# Designing a nanobody against a CHAT domain protein

The target was a CHAT domain-containing protein from the cyanobacterial family Hyellaceae; the sequence used may represent just one of its domains.

Target sequence: MATSRVDLLNPNPHTAYFSTIILEDRTAVIVNFPGGKTKIVWHKNKGKAAVTQEINQFRRGLENFYTQFDLALGQNLYRWLIQPFAKDLQQEQITTLVFIQDGLLRSIPMAALHDGKQFLIQKYAIALPLV

The binder was a nanobody (VHH) of 120 residues. Numbering is sequential along each chain and follows no antibody scheme.

Starting nanobody: QVQLVESGGGLVQAGGSLRLSCAASGSFSSILAMGWYRQAPGKQREVVATSFVNGPPTYADSVKGRFTISRDNDKNTVDLQMNNLKPEDTADYYCRALVSRSSRDLYDYWGQGTQVTVSS

A model of the two together, with the target as the first chain:
Amino acid sequence: MATSRVDLLNPNPHTAYFSTIILEDRTAVIVNFPGGKTKIVWHKNKGKAAVTQEINQFRRGLENFYTQFDLALGQNLYRWLIQPFAKDLQQEQITTLVFIQDGLLRSIPMAALHDGKQFLIQKYAIALPLV
Amino acid sequence: QVQLVESGGGLVQAGGSLRLSCAASGSFSSILAMGWYRQAPGKQREVVATSFVNGPPTYADSVKGRFTISRDNDKNTVDLQMNNLKPEDTADYYCRALVSRSSRDLYDYWGQGTQVTVSS
């Protein structure tokens, strides 16, 4: 069951709600926009193992102080998590991203994702409520 | 323009506890990670614990279960609770903040360090 909650009925006019379904061989990214509009994108090459590895590389990159941080690490995550929805976010005048996280996505430092021009925290308020 | 000030270091007996605190001040808008690093005499600086803007912290294997990092976003502080201290924990401890100041660059800010000495 991908979604089942009343909180998917989005009353906030400038907030988008992100959630995921992470399977062994693929991941769905699900976004709820104001007025109850929902968009789902599947990523067949983003199974649990691949996502875990990508998250770990990203977090280790932020810890590393010996070399300059590789922006590509945050850009790769942005490309599949956020970029498929970037046009919708702009059209809906979204200013706040809420990540309804379970499992692996709770570990992603979302503020450090990068769209190629700037960091995600420079564009949006970011919230990660606890379950 | 970010300044980090560490406090809480000192001399402690093996098995004891210390709490380090790092207060961040100045003009900052996007701290992506804060952490504690240490350098013992004659050794390279190593990561001790990292607090990310979200998600669980990470710890060096040598301190896991003994040290706890915590972050207070209201006070802009990051603390390191160090329990069951061992002589091998003796080092200068440094606070680090990784900050986004521009659209493309991340900057490291470091405190001046605080000395922790664990006597046997």

The site combined helices and loops. One side ran from target Arg59 through Leu62 and Glu63 to Phe65, Tyr66 and Phe69, and faced the nanobody's framework, CDR2 and CDR3. The other, from target Arg106 to Leu128, faced all three CDRs.

All structures and effects on binding described here came from computed models of the complex, and none was measured. At each step, a script mutated the best design so far and the variant was compared with that design.

## 1. p.Phe52Gly

Phe52, in the nanobody's CDR2, rested against target Arg59, Leu62, Glu63 and Pro109. Replacing it with glycine was predicted to be severely damaging, and the starting design was retained.

The variant could not be placed reliably on the target. Glycine removes the whole side chain, so it probably left a gap where the ring had bridged the two sides of the site.

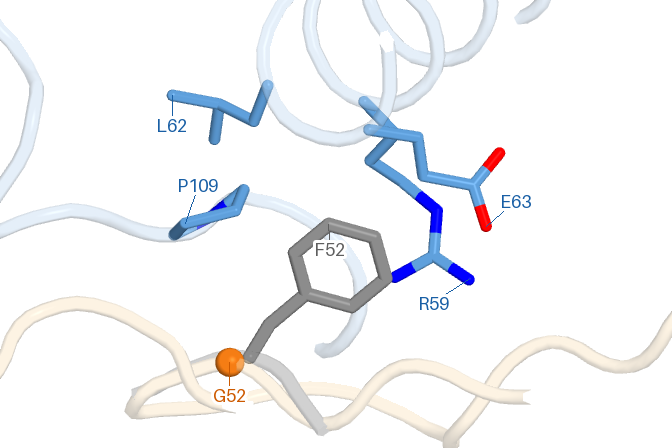
Nanobody p.Phe52Gly laid onto the earlier design's pose, with the old side chain gray, the new residue orange, and target Arg59, Leu62, Glu63 and Pro109 blue. Dashes in these pictures mark polar contacts in a single prediction; the text follows the consensus of the predictions, so the two can differ.

## 2. p.Ser100Ile

Ser100, in CDR3, lay against target Phe119. With isoleucine in its place, the modelled interface improved greatly, and this variant became the best design so far.

Ile100 had the same aromatic partner, but a branched hydrocarbon probably covered the ring better than a small polar side chain had. The gain came even though nanobody Phe52 lost contact with target Pro109, and nanobody Asn54 lost its hydrogen bond to the backbone of target Met110.

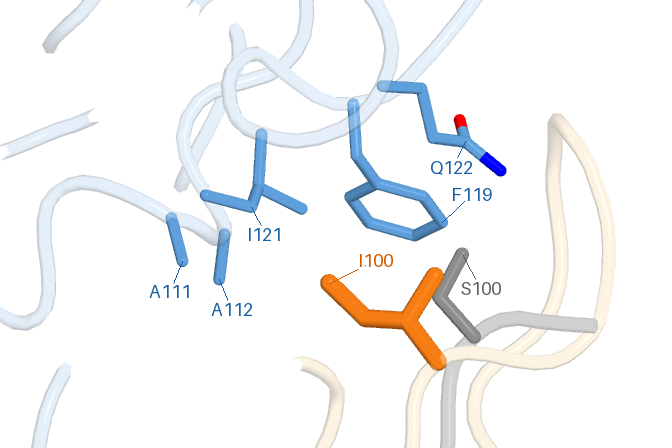
Nanobody p.Ser100Ile beside target Ala111, Ala112, Phe119, Ile121 and Gln122.

## 3. p.Arg96Asn

Arg96, at the base of CDR3, hydrogen-bonded to the backbone of target Leu62 and Glu63 and leaned on target Phe65. The calculation strongly disfavored asparagine here, and the mutation was dropped.

No dependable model of the complex emerged. Arginine carries its hydrogen-bond donors on a long, positively charged side chain well suited to backbone carbonyls; asparagine was probably too short to reach them.

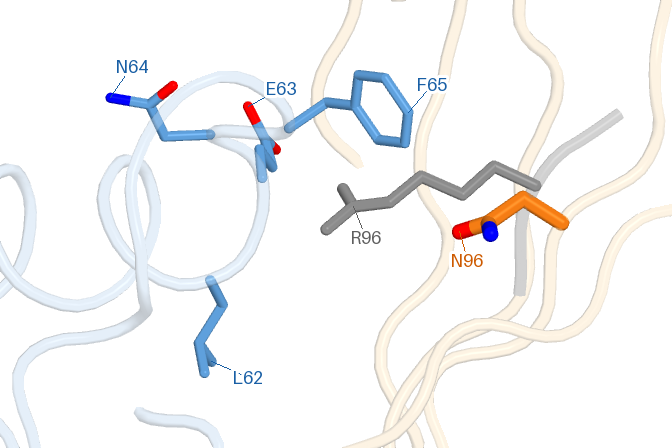
Nanobody p.Arg96Asn with target Leu62, Glu63, Asn64 and Phe65.

## 4. p.Phe52Glu

In the best design so far, the ring of nanobody Phe52 touched target Arg59, Leu62 and Glu63. The glutamate variant was predicted to bind far more weakly and was discarded.

Its position on the target was uncertain. Although glutamate might in principle have paired with target Arg59, it would also have put a negative charge beside target Leu62 and Glu63. As with glycine, losing the nonpolar ring was a likely cause.

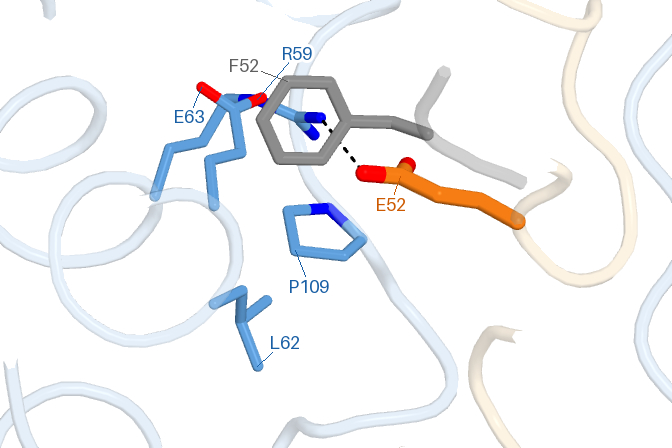
Nanobody p.Phe52Glu among target Arg59, Leu62, Glu63 and Pro109.

## 5. p.Gly55Ala

Gly55, in CDR2, only grazed target Arg106 and Ser107. Alanine was predicted to be advantageous and was carried forward alongside Ile100.

Ala55 settled against target Pro109, and its neighbors rearranged. Nanobody Phe52 regained Pro109, while Thr58 hydrogen-bonded to target Arg59 and rested on target Glu63. Nanobody Val53 lost its packing against Pro109, and Asn54 gave up hydrogen bonds to the backbone of target Arg106 and Ile108. A methyl group probably filled a small space beside the proline and may also have steadied the loop.

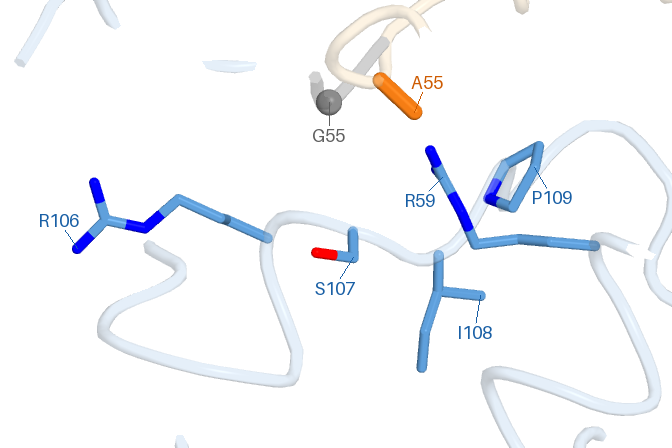
Nanobody p.Gly55Ala near target Arg59, Arg106, Ser107, Ile108 and Pro109.

## 6. p.Asn54Trp, p.Ile100Leu and p.Asp108Leu

Asn54, in CDR2, brushed target Arg106, Ile108, Ile126 and Leu128. In CDR3, Ile100 lay against target Phe119 and Gln122, and Asp108 made marginal contact with target Phe65. Together, the mutations were predicted to be highly damaging, and none was kept.

The prediction gave no trustworthy arrangement of the two proteins. Tryptophan may have been too bulky, or either leucine may have unsettled CDR3, but their effects could not be separated.

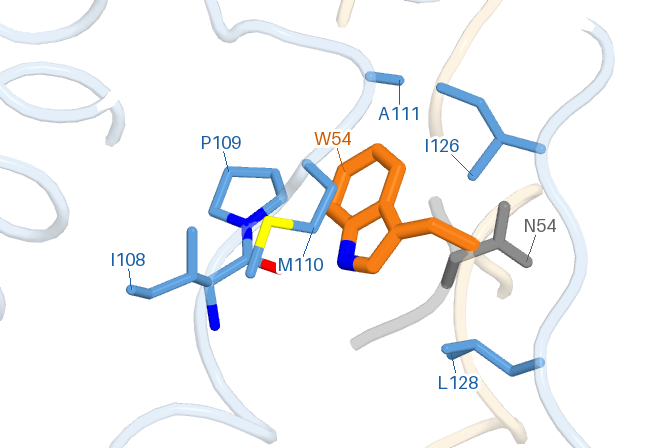
Nanobody p.Asn54Trp near target Ile108, Pro109, Met110, Ala111, Ile126 and Leu128.

## 7. p.Tyr107Arg

Tyr107, in CDR3, had no consistent partner on the target. Arginine was predicted to be tolerated, with essentially no change, so the best design so far stayed in place.

Arg107 found no lasting partner either. The position seemed to lie outside the interface, which would explain why exchanging a ring for a charge mattered so little.

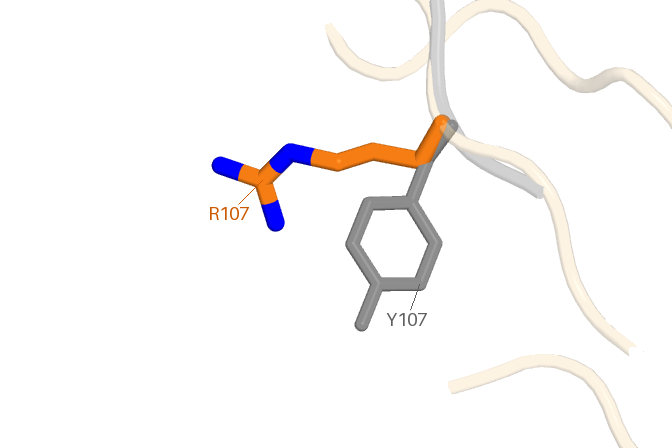
Nanobody p.Tyr107Arg, with no target residue close enough to be drawn.

## 8. p.Leu32Phe, p.Asn54Gln and p.Pro57Glu

Leu32, in CDR1, sat against target Ala111 and Ala112. In CDR2, Asn54 skimmed target Arg106, Ile108, Ile126 and Leu128, and Pro57 lightly touched target Arg59. The modelled interface deteriorated sharply, and the combination was set aside.

Phe32 added contact with target Leu62, Gln54 met target Leu128, and Glu57 still only grazed Arg59. Nanobody Thr58 shifted its hydrogen bond from target Arg59 to Glu63, and Arg96 lost one to the backbone of target Asn64. Crowding by the new ring or loosening of CDR2 without its proline were possible causes, though neither was isolated.

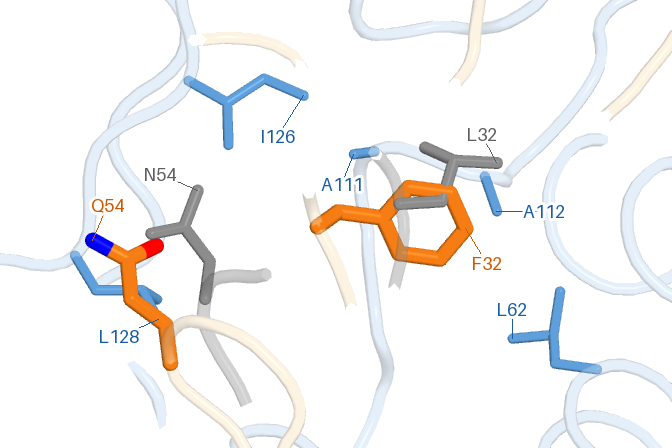
Nanobody p.Leu32Phe and p.Asn54Gln with target Leu62, Ala111, Ala112, Ile126 and Leu128.

## 9. p.Phe52Tyr

Nanobody Phe52 was again nestled among target Arg59, Leu62, Glu63 and Pro109. Tyrosine was disfavored by the calculation, and phenylalanine remained.

Tyr52 kept Leu62 and Pro109 but lost Arg59 and Glu63. Despite some new CDR2 contacts, nanobody Thr50 lost its hydrogen bond to target Glu63, and the backbone of Arg45 lost its bond to target Tyr66. The ring probably made tyrosine less harmful than glycine or glutamate, but the space seemed to fit its extra hydroxyl poorly.

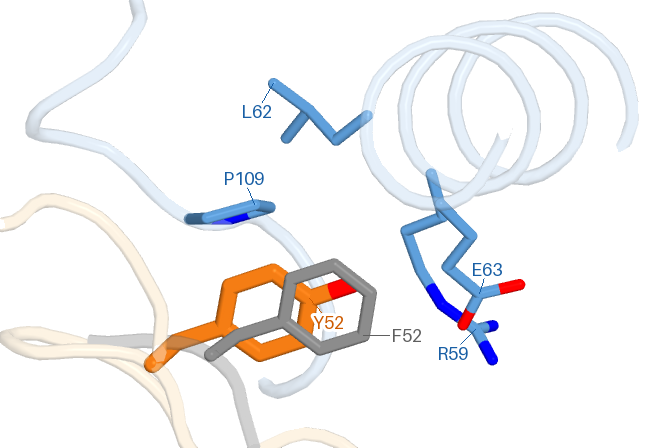
Nanobody p.Phe52Tyr among target Arg59, Leu62, Glu63 and Pro109.

## 10. p.Leu32Phe, p.Val53Phe and p.Leu106Met

Nanobody Leu32 contacted target Ala111 and Ala112, Val53 in CDR2 grazed target Pro109, and Leu106 in CDR3 lay against target Phe69 and Phe119. This variant was predicted to bind much more weakly and was not carried forward.

Phe32 and Met106 both added target Leu62 to their contacts, while Phe53 merely brushed target Pro109 and Ile126. Nanobody Thr58 again shifted its hydrogen bond to target Glu63, and Ser103 lost one to the backbone of target Lys117. Phe32 was shared with step 8, which made it a suspect, but it was never tested alone.

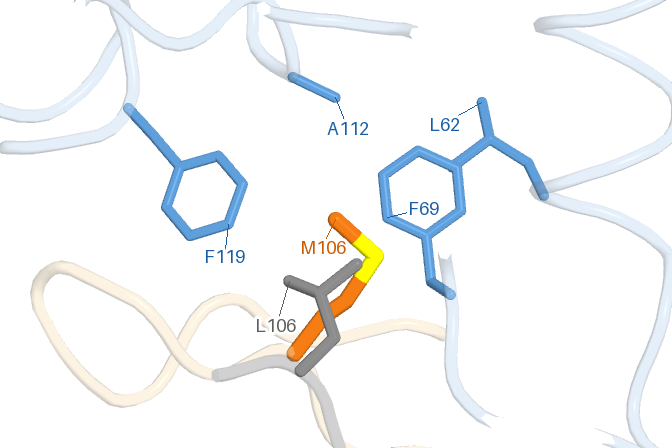
Nanobody p.Leu106Met with target Leu62, Phe69, Ala112 and Phe119.

## 11. p.Ser103Pro

Ser103, in CDR3, hydrogen-bonded through its backbone to target His114, bonded to the backbone of target Lys117, and touched target Gln118. Proline left the modelled interface about as good as before and was not adopted.

Pro103 retained the His114 bond and the Gln118 contact. The bond to Lys117 disappeared, suggesting that it had contributed little or was offset by a new contact between nanobody Pro56 and target Arg106.

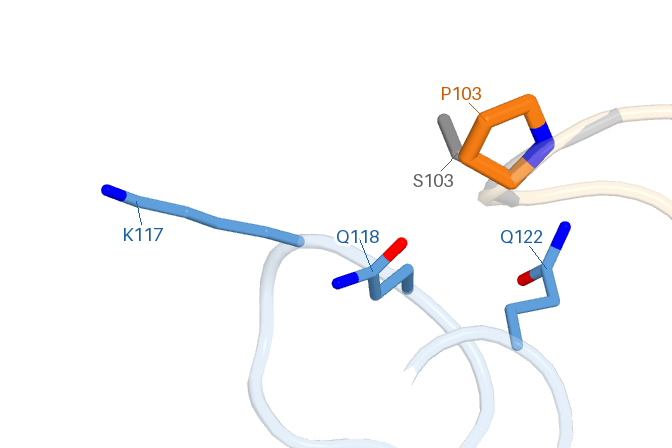
Nanobody p.Ser103Pro beside target Lys117, Gln118 and Gln122.

## 12. p.Ser30Asp, p.Arg96Ile and p.Ile100Phe

Ser30, in CDR1, only just reached target Ile121. Nanobody Arg96 hydrogen-bonded to the backbone of target Leu62, Glu63 and Asn64, and Ile100 rested on target Phe119 and Gln122. The calculation heavily disfavored this set, leaving the best design so far unchanged.

Asp30 had no stable target contact, Ile96 touched only target Phe65, and Phe100 spread over target Ala111, Ala112, Phe119 and Ile121. Nanobody Thr50 also lost its hydrogen bond to target Glu63. In light of step 3, the loss of arginine's hydrogen bonds was a plausible cause, although the other mutations may have contributed.

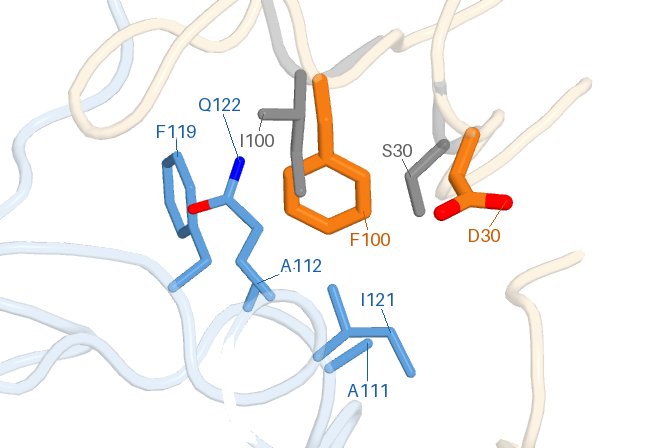
Nanobody p.Ile100Phe and p.Ser30Asp with target Ala111, Ala112, Phe119, Ile121 and Gln122.

## 13. p.Leu32Ile, p.Pro56Ile and p.Thr58Asn

Nanobody Leu32 lay against target Ala111 and Ala112. In CDR2, the backbone of Pro56 hydrogen-bonded to target Arg59, while Thr58 bonded to Arg59 and touched target Glu63. The variant was predicted to bind more tightly and became the best design so far.

Ile32 kept only Ala111. Ile56 preserved the Arg59 bond, rested against target Arg106 and formed a backbone-to-backbone hydrogen bond with it, plausibly through the amide hydrogen that proline lacks. Asn58 touched both Arg59 and Glu63 and hydrogen-bonded to the latter, which framework Val47 now also reached. CDR2 appeared better seated, but no single mutation could be credited.

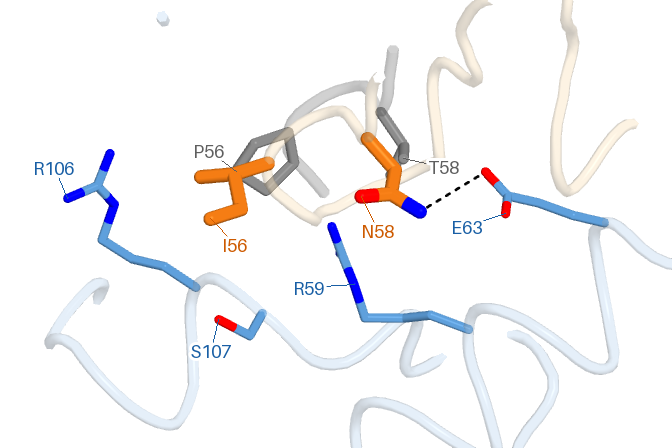
Nanobody p.Pro56Ile and p.Thr58Asn with target Arg59, Glu63, Arg106 and Ser107.

## 14. p.Ala55Leu

Nanobody Ala55 sat against target Pro109. With leucine there, the modelled interface deteriorated, so alanine stayed.

Leu55 touched target Arg106, Ser107, Ile108 and Pro109. Farther away, framework Tyr37 and Arg45 lost contact with target Phe65, which met nanobody Leu98 and Asp108 instead, and Arg45 lost its backbone bond to target Tyr66. The larger side chain probably shifted the nanobody, gaining local contact at the framework's expense.

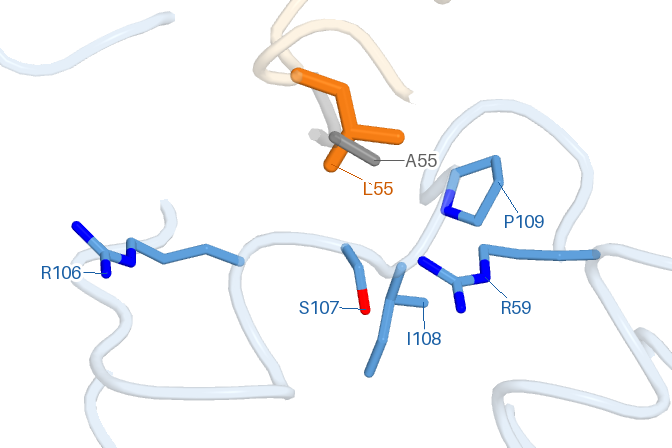
Nanobody p.Ala55Leu near target Arg59, Arg106, Ser107, Ile108 and Pro109.

## 15. p.Ser103Thr

Nanobody Ser103 still hydrogen-bonded to target His114 and the backbone of target Lys117, and lay beside target Gln118. Threonine was predicted to be neutral, and serine was retained.

Like proline, Thr103 kept the backbone bond to His114 and the Gln118 contact but lost the Lys117 bond. This position seemed to depend more on its backbone than on its side chain.

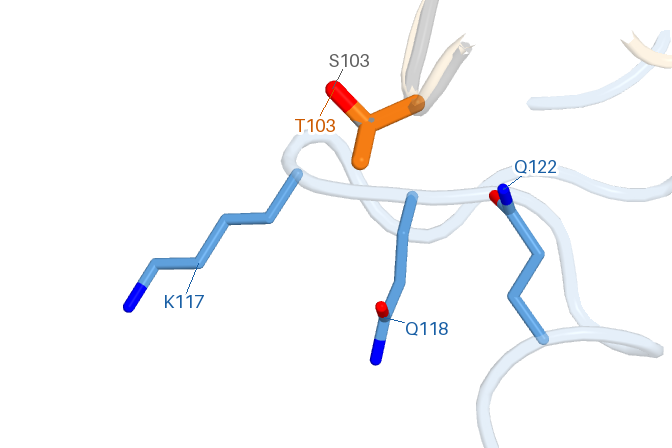
Nanobody p.Ser103Thr beside target Lys117, Gln118 and Gln122.

## The resulting design

The best design overall came from step 13 and carried p.Leu32Ile, p.Gly55Ala, p.Pro56Ile, p.Thr58Asn and p.Ser100Ile. Its interface was modelled with confidence, and it was predicted to bind far more tightly than the starting nanobody.

Final nanobody: QVQLVESGGGLVQAGGSLRLSCAASGSFSSIIAMGWYRQAPGKQREVVATSFVNAIPNYADSVKGRFTISRDNDKNTVDLQMNNLKPEDTADYYCRALVIRSSRDLYDYWGQGTQVTVSS

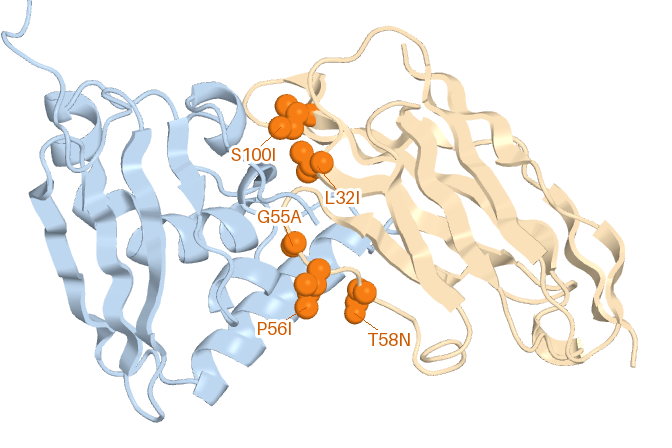
The whole final complex, with the target pale blue, the nanobody pale orange, and side chains that differ from the start as orange spheres.

## What this target wants from a binder

The predictions favored phenylalanine at nanobody position 52, among target Arg59, Leu62, Glu63 and Pro109, and the long reach of arginine at 96, toward the backbone of target Leu62 and Glu63. They also favored a branched, nonpolar isoleucine at 100 against target Phe119, and a small alanine at 55 against target Pro109. Nanobody Ile32, Ile56 and Asn58 were supported only as a group.

The favored models kept nanobody Tyr37, Arg45 and Trp110 around target Phe65, Thr50 bonded to target Glu63, and Leu106 against target Phe69 and Phe119. Nanobody positions 103 and 107 tolerated the substitutions tried.

The calculations argued against removing or hydroxylating the ring at nanobody position 52, shortening Arg96, or enlarging Ala55 to leucine, and more tentatively against phenylalanine at 32. Extra contact at a mutated residue was not enough: several disfavored variants gained it while losing hydrogen bonds or framework contacts elsewhere.